Mutating a nanobody against an Actinomycetes carrier domain-containing protein

The starting design is a 120-residue nanobody that sits on a mostly helical face of its target, a carrier domain-containing protein from Actinomycetes. All structures and binding effects described here are computed predictions, not laboratory measurements.

Target sequence: MDEHSVPDVLETVRGSIVTVVPEIGPAEVTREASMADLGCNSIDRAEVIALTLERLGISVPVAEFQGLPDIGSLVDLLRKHL

Starting nanobody: QVQLQESGGGLVQPGGSLRLSCTASESVDRIYLEGWYRQISGKERELVARIEVENGKTDYSDSVKGRFTITRDNTKNTVYLQMNSLKRGDTAVYYCNALIVVGGYLKGIWGQGTQVTVSS

Backbone model:
Amino acid sequence: MDEHSVPDVLETVRGSIVTVVPEIGPAEVTREASMADLGCNSIDRAEVIALTLERLGISVPVAEFQGLPDIGSLVDLLRKHL
Amino acid sequence: QVQLQESGGGLVQPGGSLRLSCTASESVDRIYLEGWYRQISGKERELVARIEVENGKTDYSDSVKGRFTITRDNTKNTVYLQMNSLKRGDTAVYYCNALIVVGGYLKGIWGQGTQVTVSS
């Protein structure tokens, strides 16, 4: 699979965050940011995960979501399951 | 395979009430989040209400706050949306959504939708 056909996971996560919390600007969603620092509470985070999993068409073992410090680690985790 | 089944839609006059229900087709290991979205014809799907199952915390869109109430019956594994003071602008297909665990895997799933029509 070439790079042009690989889903843009970061962009999918960014789109989900903006959908759930419209006050967050897309440019604020970087690999180094955390959802908590962007203003997402626990229910926002769960919804972002739900939308992103559905949009990517994947399922991820629940244990793998523990301990993710930032959006970059979430993106990297999701990429492994494509 | 787990599916969400919505019910309770229909035709109602402005100012009326409906209660939507959403039930999982099978038992799941865990439900983290349940919610309702709606799609008004010609528009993007939008959040209506959601509930975090573990702690009961709820959230509502501004357009429905004070009129709609999301609740959950844990014994029936069913989430409800009580819709009061319905307006013509609430006409939409309403979708149940959930973040669940099945077989140790986290999944986002959607129901098929139920039509709500507010018309005189």

Residues are numbered sequentially along each chain, not by an antibody scheme. Of the binder's three variable loops, CDR2 meets target S42, I43 and D44, with binder R50 forming a salt bridge to D44. In CDR1, L33 rests on target I43, A46 and E47. CDR3 lies along target S59 to V62, held by backbone hydrogen bonds, and sets L106 against a hydrophobic patch. From the framework, Y37 hydrogen-bonds to target E47, and W110 leans on target L51 and E54. Each round mutates the running best, initially this design.

Problem 1. What happens when R50Y in CDR2 is combined with N97K in CDR3?

Solution. The pair is predicted to be damaging and is dropped. Tyrosine keeps the contact with target I43 but loses arginine's salt bridge to D44, while K97, like the asparagine, only grazes target E47. The missing charge pair is a plausible cause, though the two mutations cannot be separated.

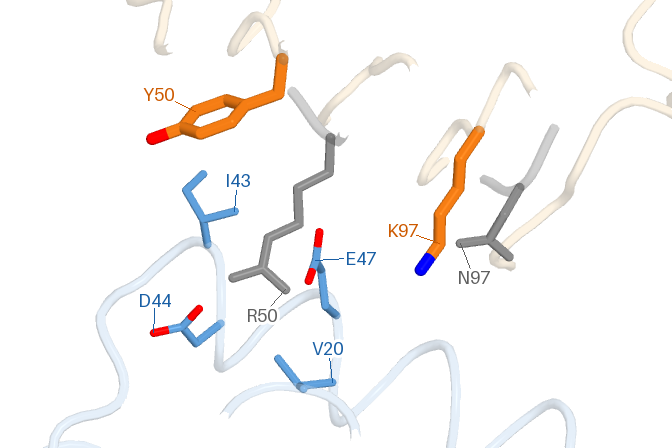
R50Y and N97K, with old side chains gray, new ones orange, and target V20, I43, D44 and E47 blue. Throughout, dashed lines are the polar contacts of just the one model drawn; only those that persist from model to model count as bonds in the text.

Problem 2. How does the design respond to N55S in CDR2?

Solution. This is predicted to be strongly advantageous, and S55 enters the running best. Neither asparagine nor the smaller serine touches the target consistently, so the contacts do not explain the gain.

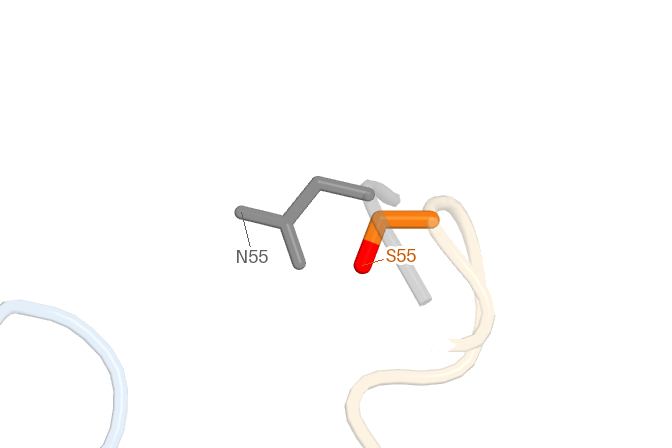
N55S, with no target residue near enough to draw.

Problem 3. What does G108W do in CDR3?

Solution. The prediction is that it is damaging, so glycine stays. G108 only brushes target A50, L53 and E54. Tryptophan presses on A50, but the binder shifts, and its Y37 loses the hydrogen bond to target E47. The ring seems to make room for itself at the expense of contacts elsewhere.

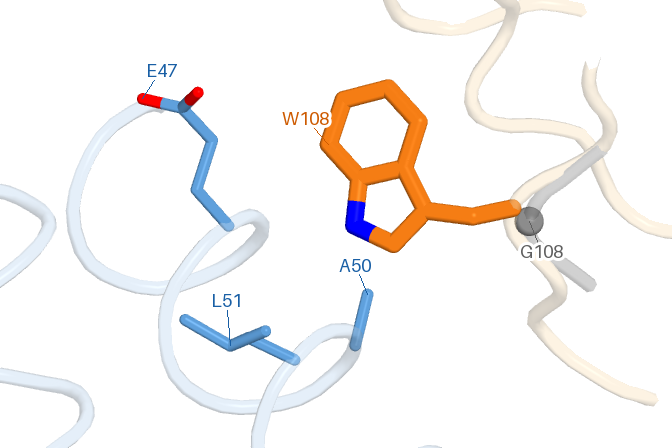
G108W with target E47, A50 and L51, the old binder overlaid on the new pose.

Problem 4. What follows from G108D together with neighbouring I109V?

Solution. Together they are predicted to be strongly damaging, and neither is kept. D108 puts a negative charge near the target's acidic E54, and binder W110 loses contact with target L51. Position 109 has no stable contact before or after. Repulsion is a reasonable suspect, although this round does not isolate it.

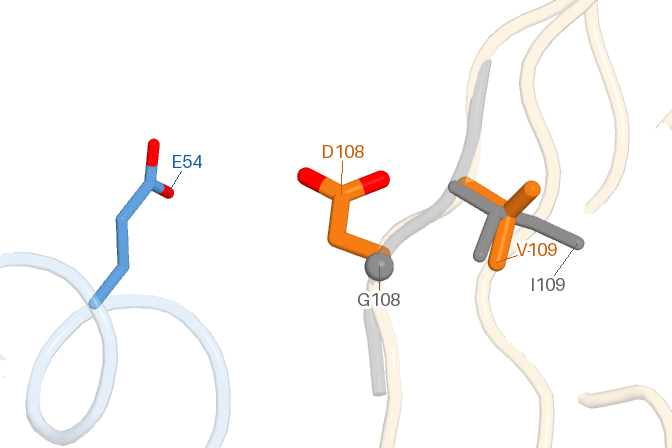
G108D and I109V with target E54, the old binder overlaid on the new pose.

Problem 5. How do two aromatic mutations, L33Y in CDR1 and E52F in CDR2, fare?

Solution. They are predicted to be severely damaging and are discarded. In the running best, L33 lies against target A46 and E47, and E52 against target I43. The variant cannot be placed reliably on the target. The larger rings may crowd this helix, but either mutation could be responsible.

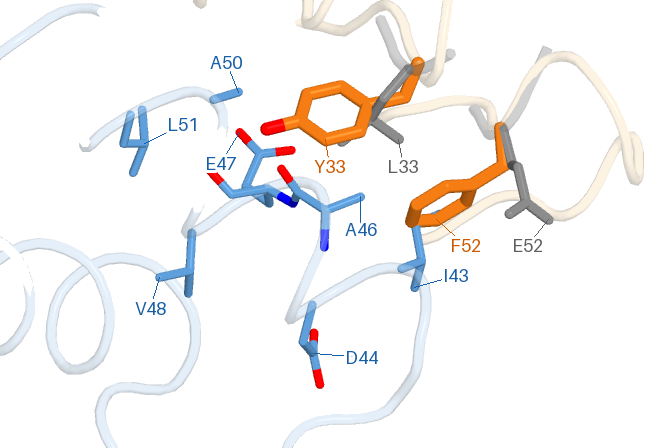
L33Y and E52F overlaid on the earlier pose, with target I43, D44, A46, E47, V48, A50 and L51.

Problem 6. What is the effect of G108H in CDR3?

Solution. Histidine is predicted to be damaging and is not retained. It makes firmer contact with target A50 than glycine does, but binder L106 loses its backbone hydrogen bond to target V60, and binder W110 parts from target L51. A side chain here may pry its neighbours off the surface.

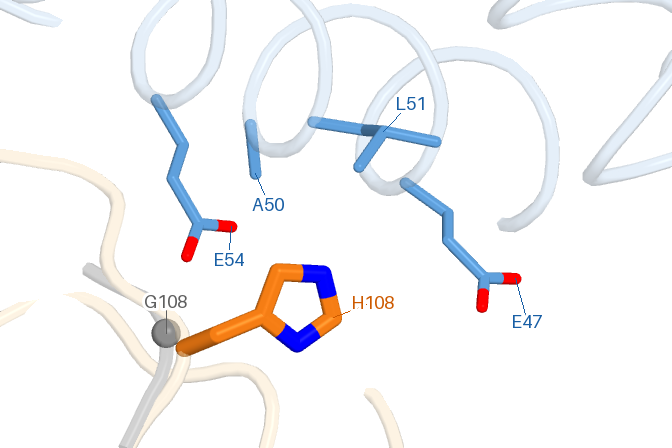
G108H with target E47, A50, L51 and E54, the old binder overlaid on the new pose.

Problem 7. What if R50Y is paired with I109R in CDR3?

Solution. This combination is predicted to be strongly damaging, leaving the running best unchanged. Y50 still touches target I43 and replaces the salt bridge to D44 with a hydrogen bond. R109 comes only faintly into contact with target E54. Both rounds that remove R50 lose ground, suggesting that its charge matters, but neither tests it alone.

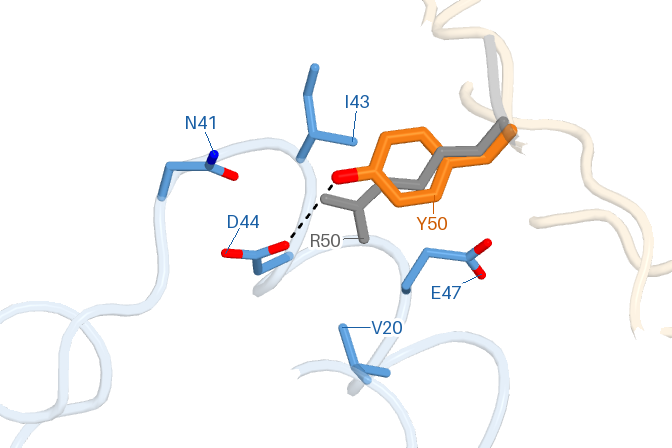
R50Y with target V20, N41, I43, D44 and E47.

Problem 8. What comes of K57R in CDR2 with K107M in CDR3?

Solution. The pair is predicted to be strongly advantageous, and both join the running best. Where K57 only skims target S42 and I43, arginine hydrogen-bonds to S42. M107 rests on target S59 as lysine does, but without a charge. The new bond, the neutral side chain or both could account for the gain.

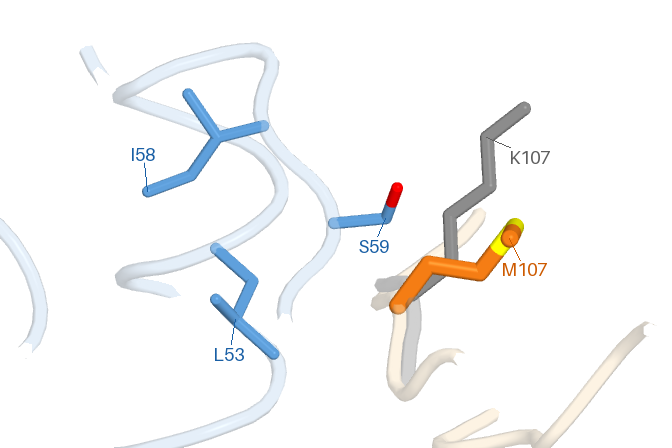
K107M with target L53, I58 and S59.

Problem 9. How does R30K in CDR1 compare with the running best?

Solution. It is predicted to be tolerated, with no clear change, and R30 stays. The swap preserves a positive charge at a position where neither residue makes lasting contact with the target.

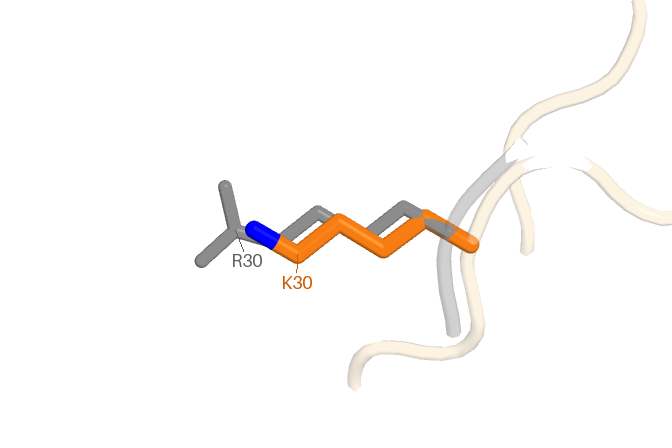
R30K, with no target residue near enough to draw.

Problem 10. What does Y32K do in the same loop?

Solution. This mutation is predicted to be damaging and is set aside. The tyrosine lies against target V62, whereas lysine finds no regular partner. An aromatic ring probably covers the hydrophobic valine better than a flexible, charged chain can.

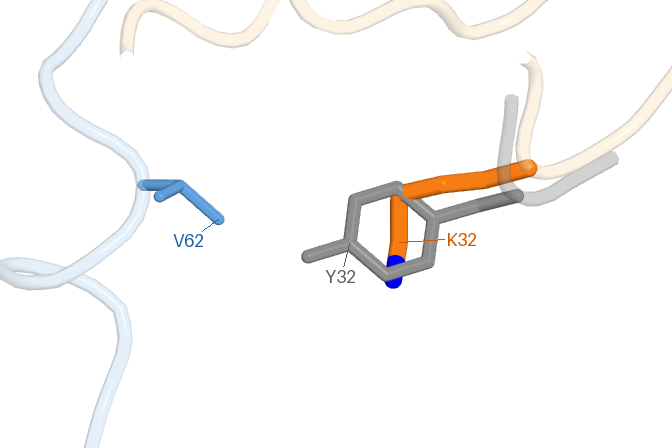
Y32K with target V62.

Problem 11. What happens one position along, with L33F?

Solution. Phenylalanine is predicted to be advantageous and is carried forward. It keeps leucine's contacts with target A46 and E47 and also reaches I43, apparently covering more of the helix. Binder E52 gains a hydrogen bond to target S42, though binder Y37 sits less closely on target E47. Ring size at position 33 therefore seems insufficient to explain round 5, leaving the tyrosine hydroxyl, E52F or the combination as suspects.

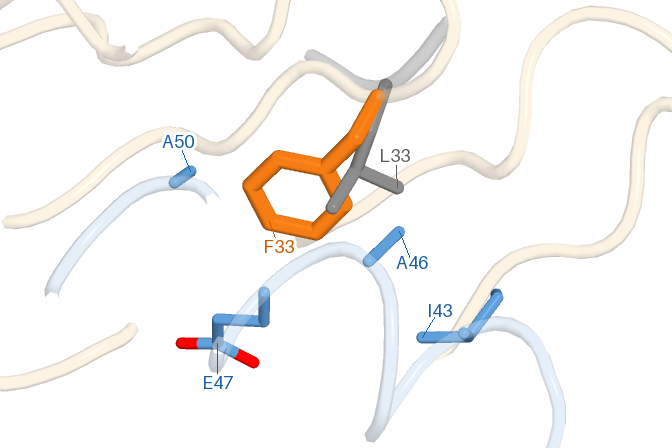
L33F with target I43, A46, E47 and A50.

Problem 12. How does G108D behave on its own?

Solution. It is predicted to be strongly damaging and is rejected. Glycine sits close to target A50, L53 and E54, but the aspartate variant has no dependable placement from which to read contacts. The harm does not require I109V, which fits the repulsion suspected in round 4.

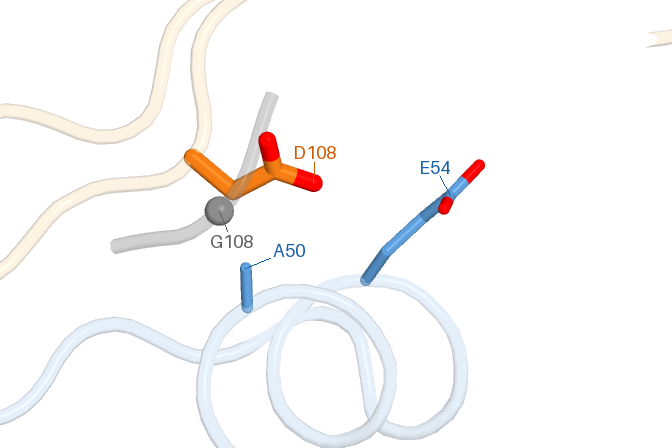
G108D with target A50 and E54.

Problem 13. What about G108N, similar in size to aspartate but neutral?

Solution. Asparagine is also predicted to be strongly damaging, and glycine remains. It makes only glancing contact with target A50 and E54, yet the binder moves. Binder F33 leaves target A46, binder R50 leaves target I43, and Y37 loses its hydrogen bond to target E47. Charge is apparently not the only difficulty here.

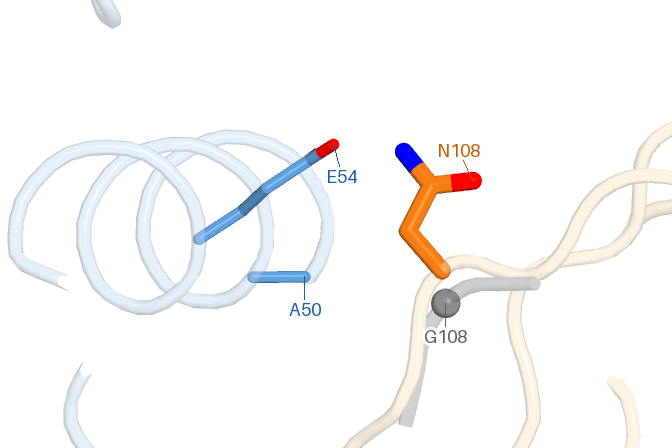
G108N with target A50 and E54, the old binder overlaid on the new pose.

Problem 14. How does a hydrophobic side chain fare there, as G108L?

Solution. Leucine is predicted to be severely damaging and is dropped. No trustworthy bound arrangement emerges. Although nearby target A50 and L53 are nonpolar, matching their chemistry does not help, which points toward a lack of space or a need for glycine's backbone freedom.

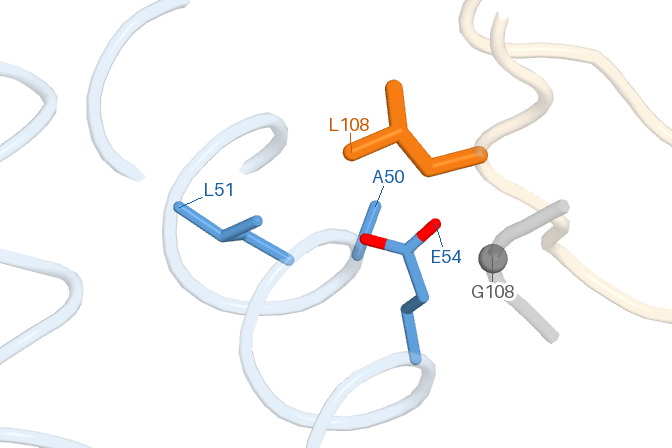
G108L with target A50, L51 and E54.

Problem 15. What does a positive charge do, in G108R?

Solution. The mutation is predicted to be strongly damaging and is not adopted. Arginine forms a salt bridge with target E47, but the binder is displaced, and its F33, Y37 and R50 lose the same contacts as in round 13. An attractive charge pair seems unable to repay the disturbance to the wider interface.

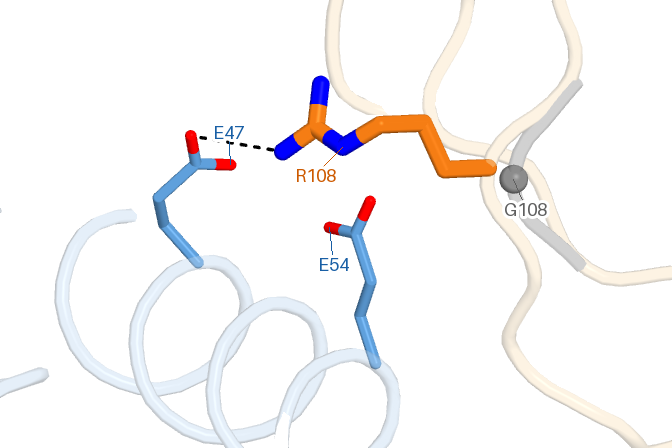
G108R with target E47 and E54, the old binder overlaid on the new pose.

Problem 16. What results from L106N in CDR3?

Solution. This is predicted to be severely damaging, so leucine is retained. L106 nestles among target L53, V62 and F65 while its backbone hydrogen-bonds to target V60. With asparagine, the binder's position becomes uncertain. Since asparagine could in principle make the same backbone bond, the likelier cause is a polar amide facing a hydrophobic patch.

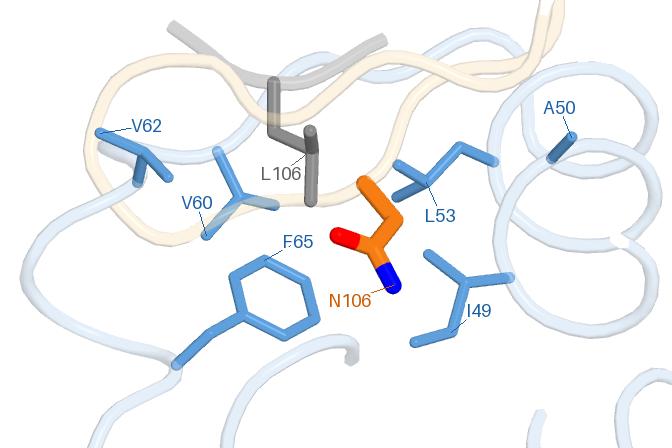
L106N overlaid on the earlier pose, with target I49, A50, L53, V60, V62 and F65.

Problem 17. How does N97D, at the base of CDR3, affect the design?

Solution. Aspartate is predicted to be strongly damaging and is discarded. N97 lightly touches target A50 and L51, whereas D97 brings a negative charge near target E47. Binder V101 also loses target V62, and binder E52 its hydrogen bond to target S42. With size almost unchanged, repulsion is the natural inference.

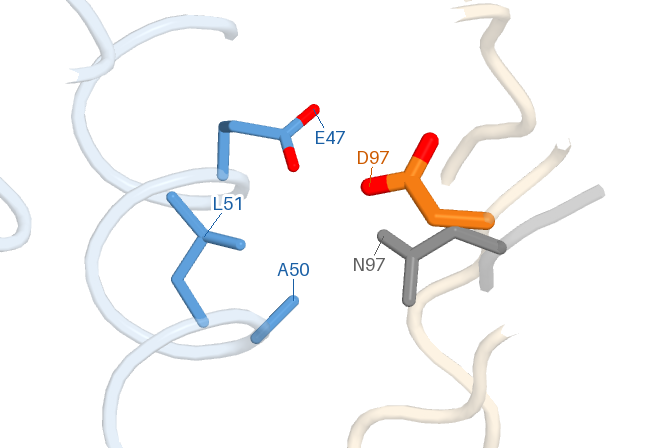
N97D with target E47, A50 and L51.

Problem 18. What does the adjacent mutation A98S do?

Solution. Serine is predicted to be tolerated, making little difference, and the running best keeps alanine. Both small residues have only marginal contact with target A50, and the added hydroxyl finds no evident partner on the target.

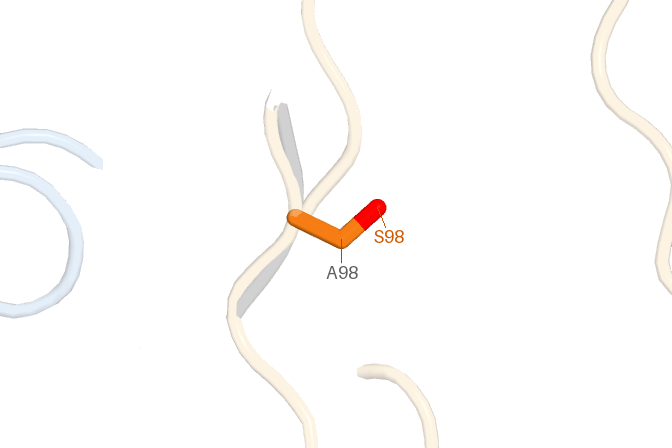
A98S, with no target residue near enough to draw.

Problem 19. What is the effect of G104W in the middle of CDR3?

Solution. It is predicted to be damaging, so G104 stays. The backbone hydrogen bond to target V62 survives, and the ring adds no contact. The contacts leave the loss unexplained, though the loop may prefer a shape that glycine adopts more easily.

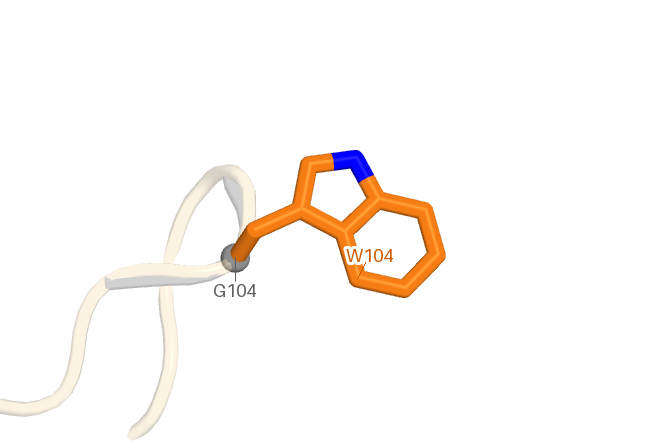
G104W, with no target residue near enough to draw.

The overall best is the design from round 11, carrying L33F, N55S, K57R and K107M. Together these mutations are predicted to be strongly advantageous over the start, and the interface is modelled with confidence.

Final nanobody: QVQLQESGGGLVQPGGSLRLSCTASESVDRIYFEGWYRQISGKERELVARIEVESGRTDYSDSVKGRFTITRDNTKNTVYLQMNSLKRGDTAVYYCNALIVVGGYLMGIWGQGTQVTVSS

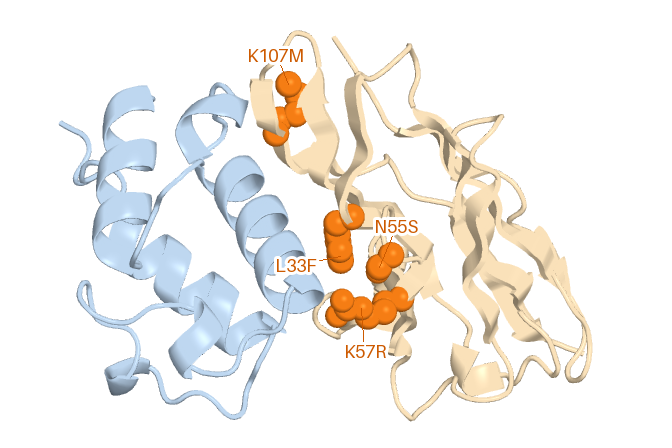
The final complex, with the target pale blue, the binder pale orange and the side chains that differ from the start as orange spheres.

Around target S42 to E47, the predictions favor a binder that combines nonpolar cover with positive charge. Binder F33 spans target I43, A46 and E47, and in the final design R50 forms salt bridges with target D44 and E47. Binder Y37 and E52 supply hydrogen bonds to target E47 and S42, respectively. R57, which ends up against target I43, and M107, against target S59, are supported only as a pair. S55 is favored for reasons the contacts do not reveal.

Along CDR3, the predictions favor hydrophobic L106 on target L53, V62 and F65, with backbone hydrogen bonds from binder G104 and L106 to target V62 and V60. An aromatic residue at binder position 32 helps cover the same valine. Position 108 is best left as glycine, since every replacement tried there fares worse, whatever its chemistry. The predictions also argue against tryptophan at binder position 104, a polar residue at 106, and acidic residues at 97 or 108, where they face the target's own E47 and E54.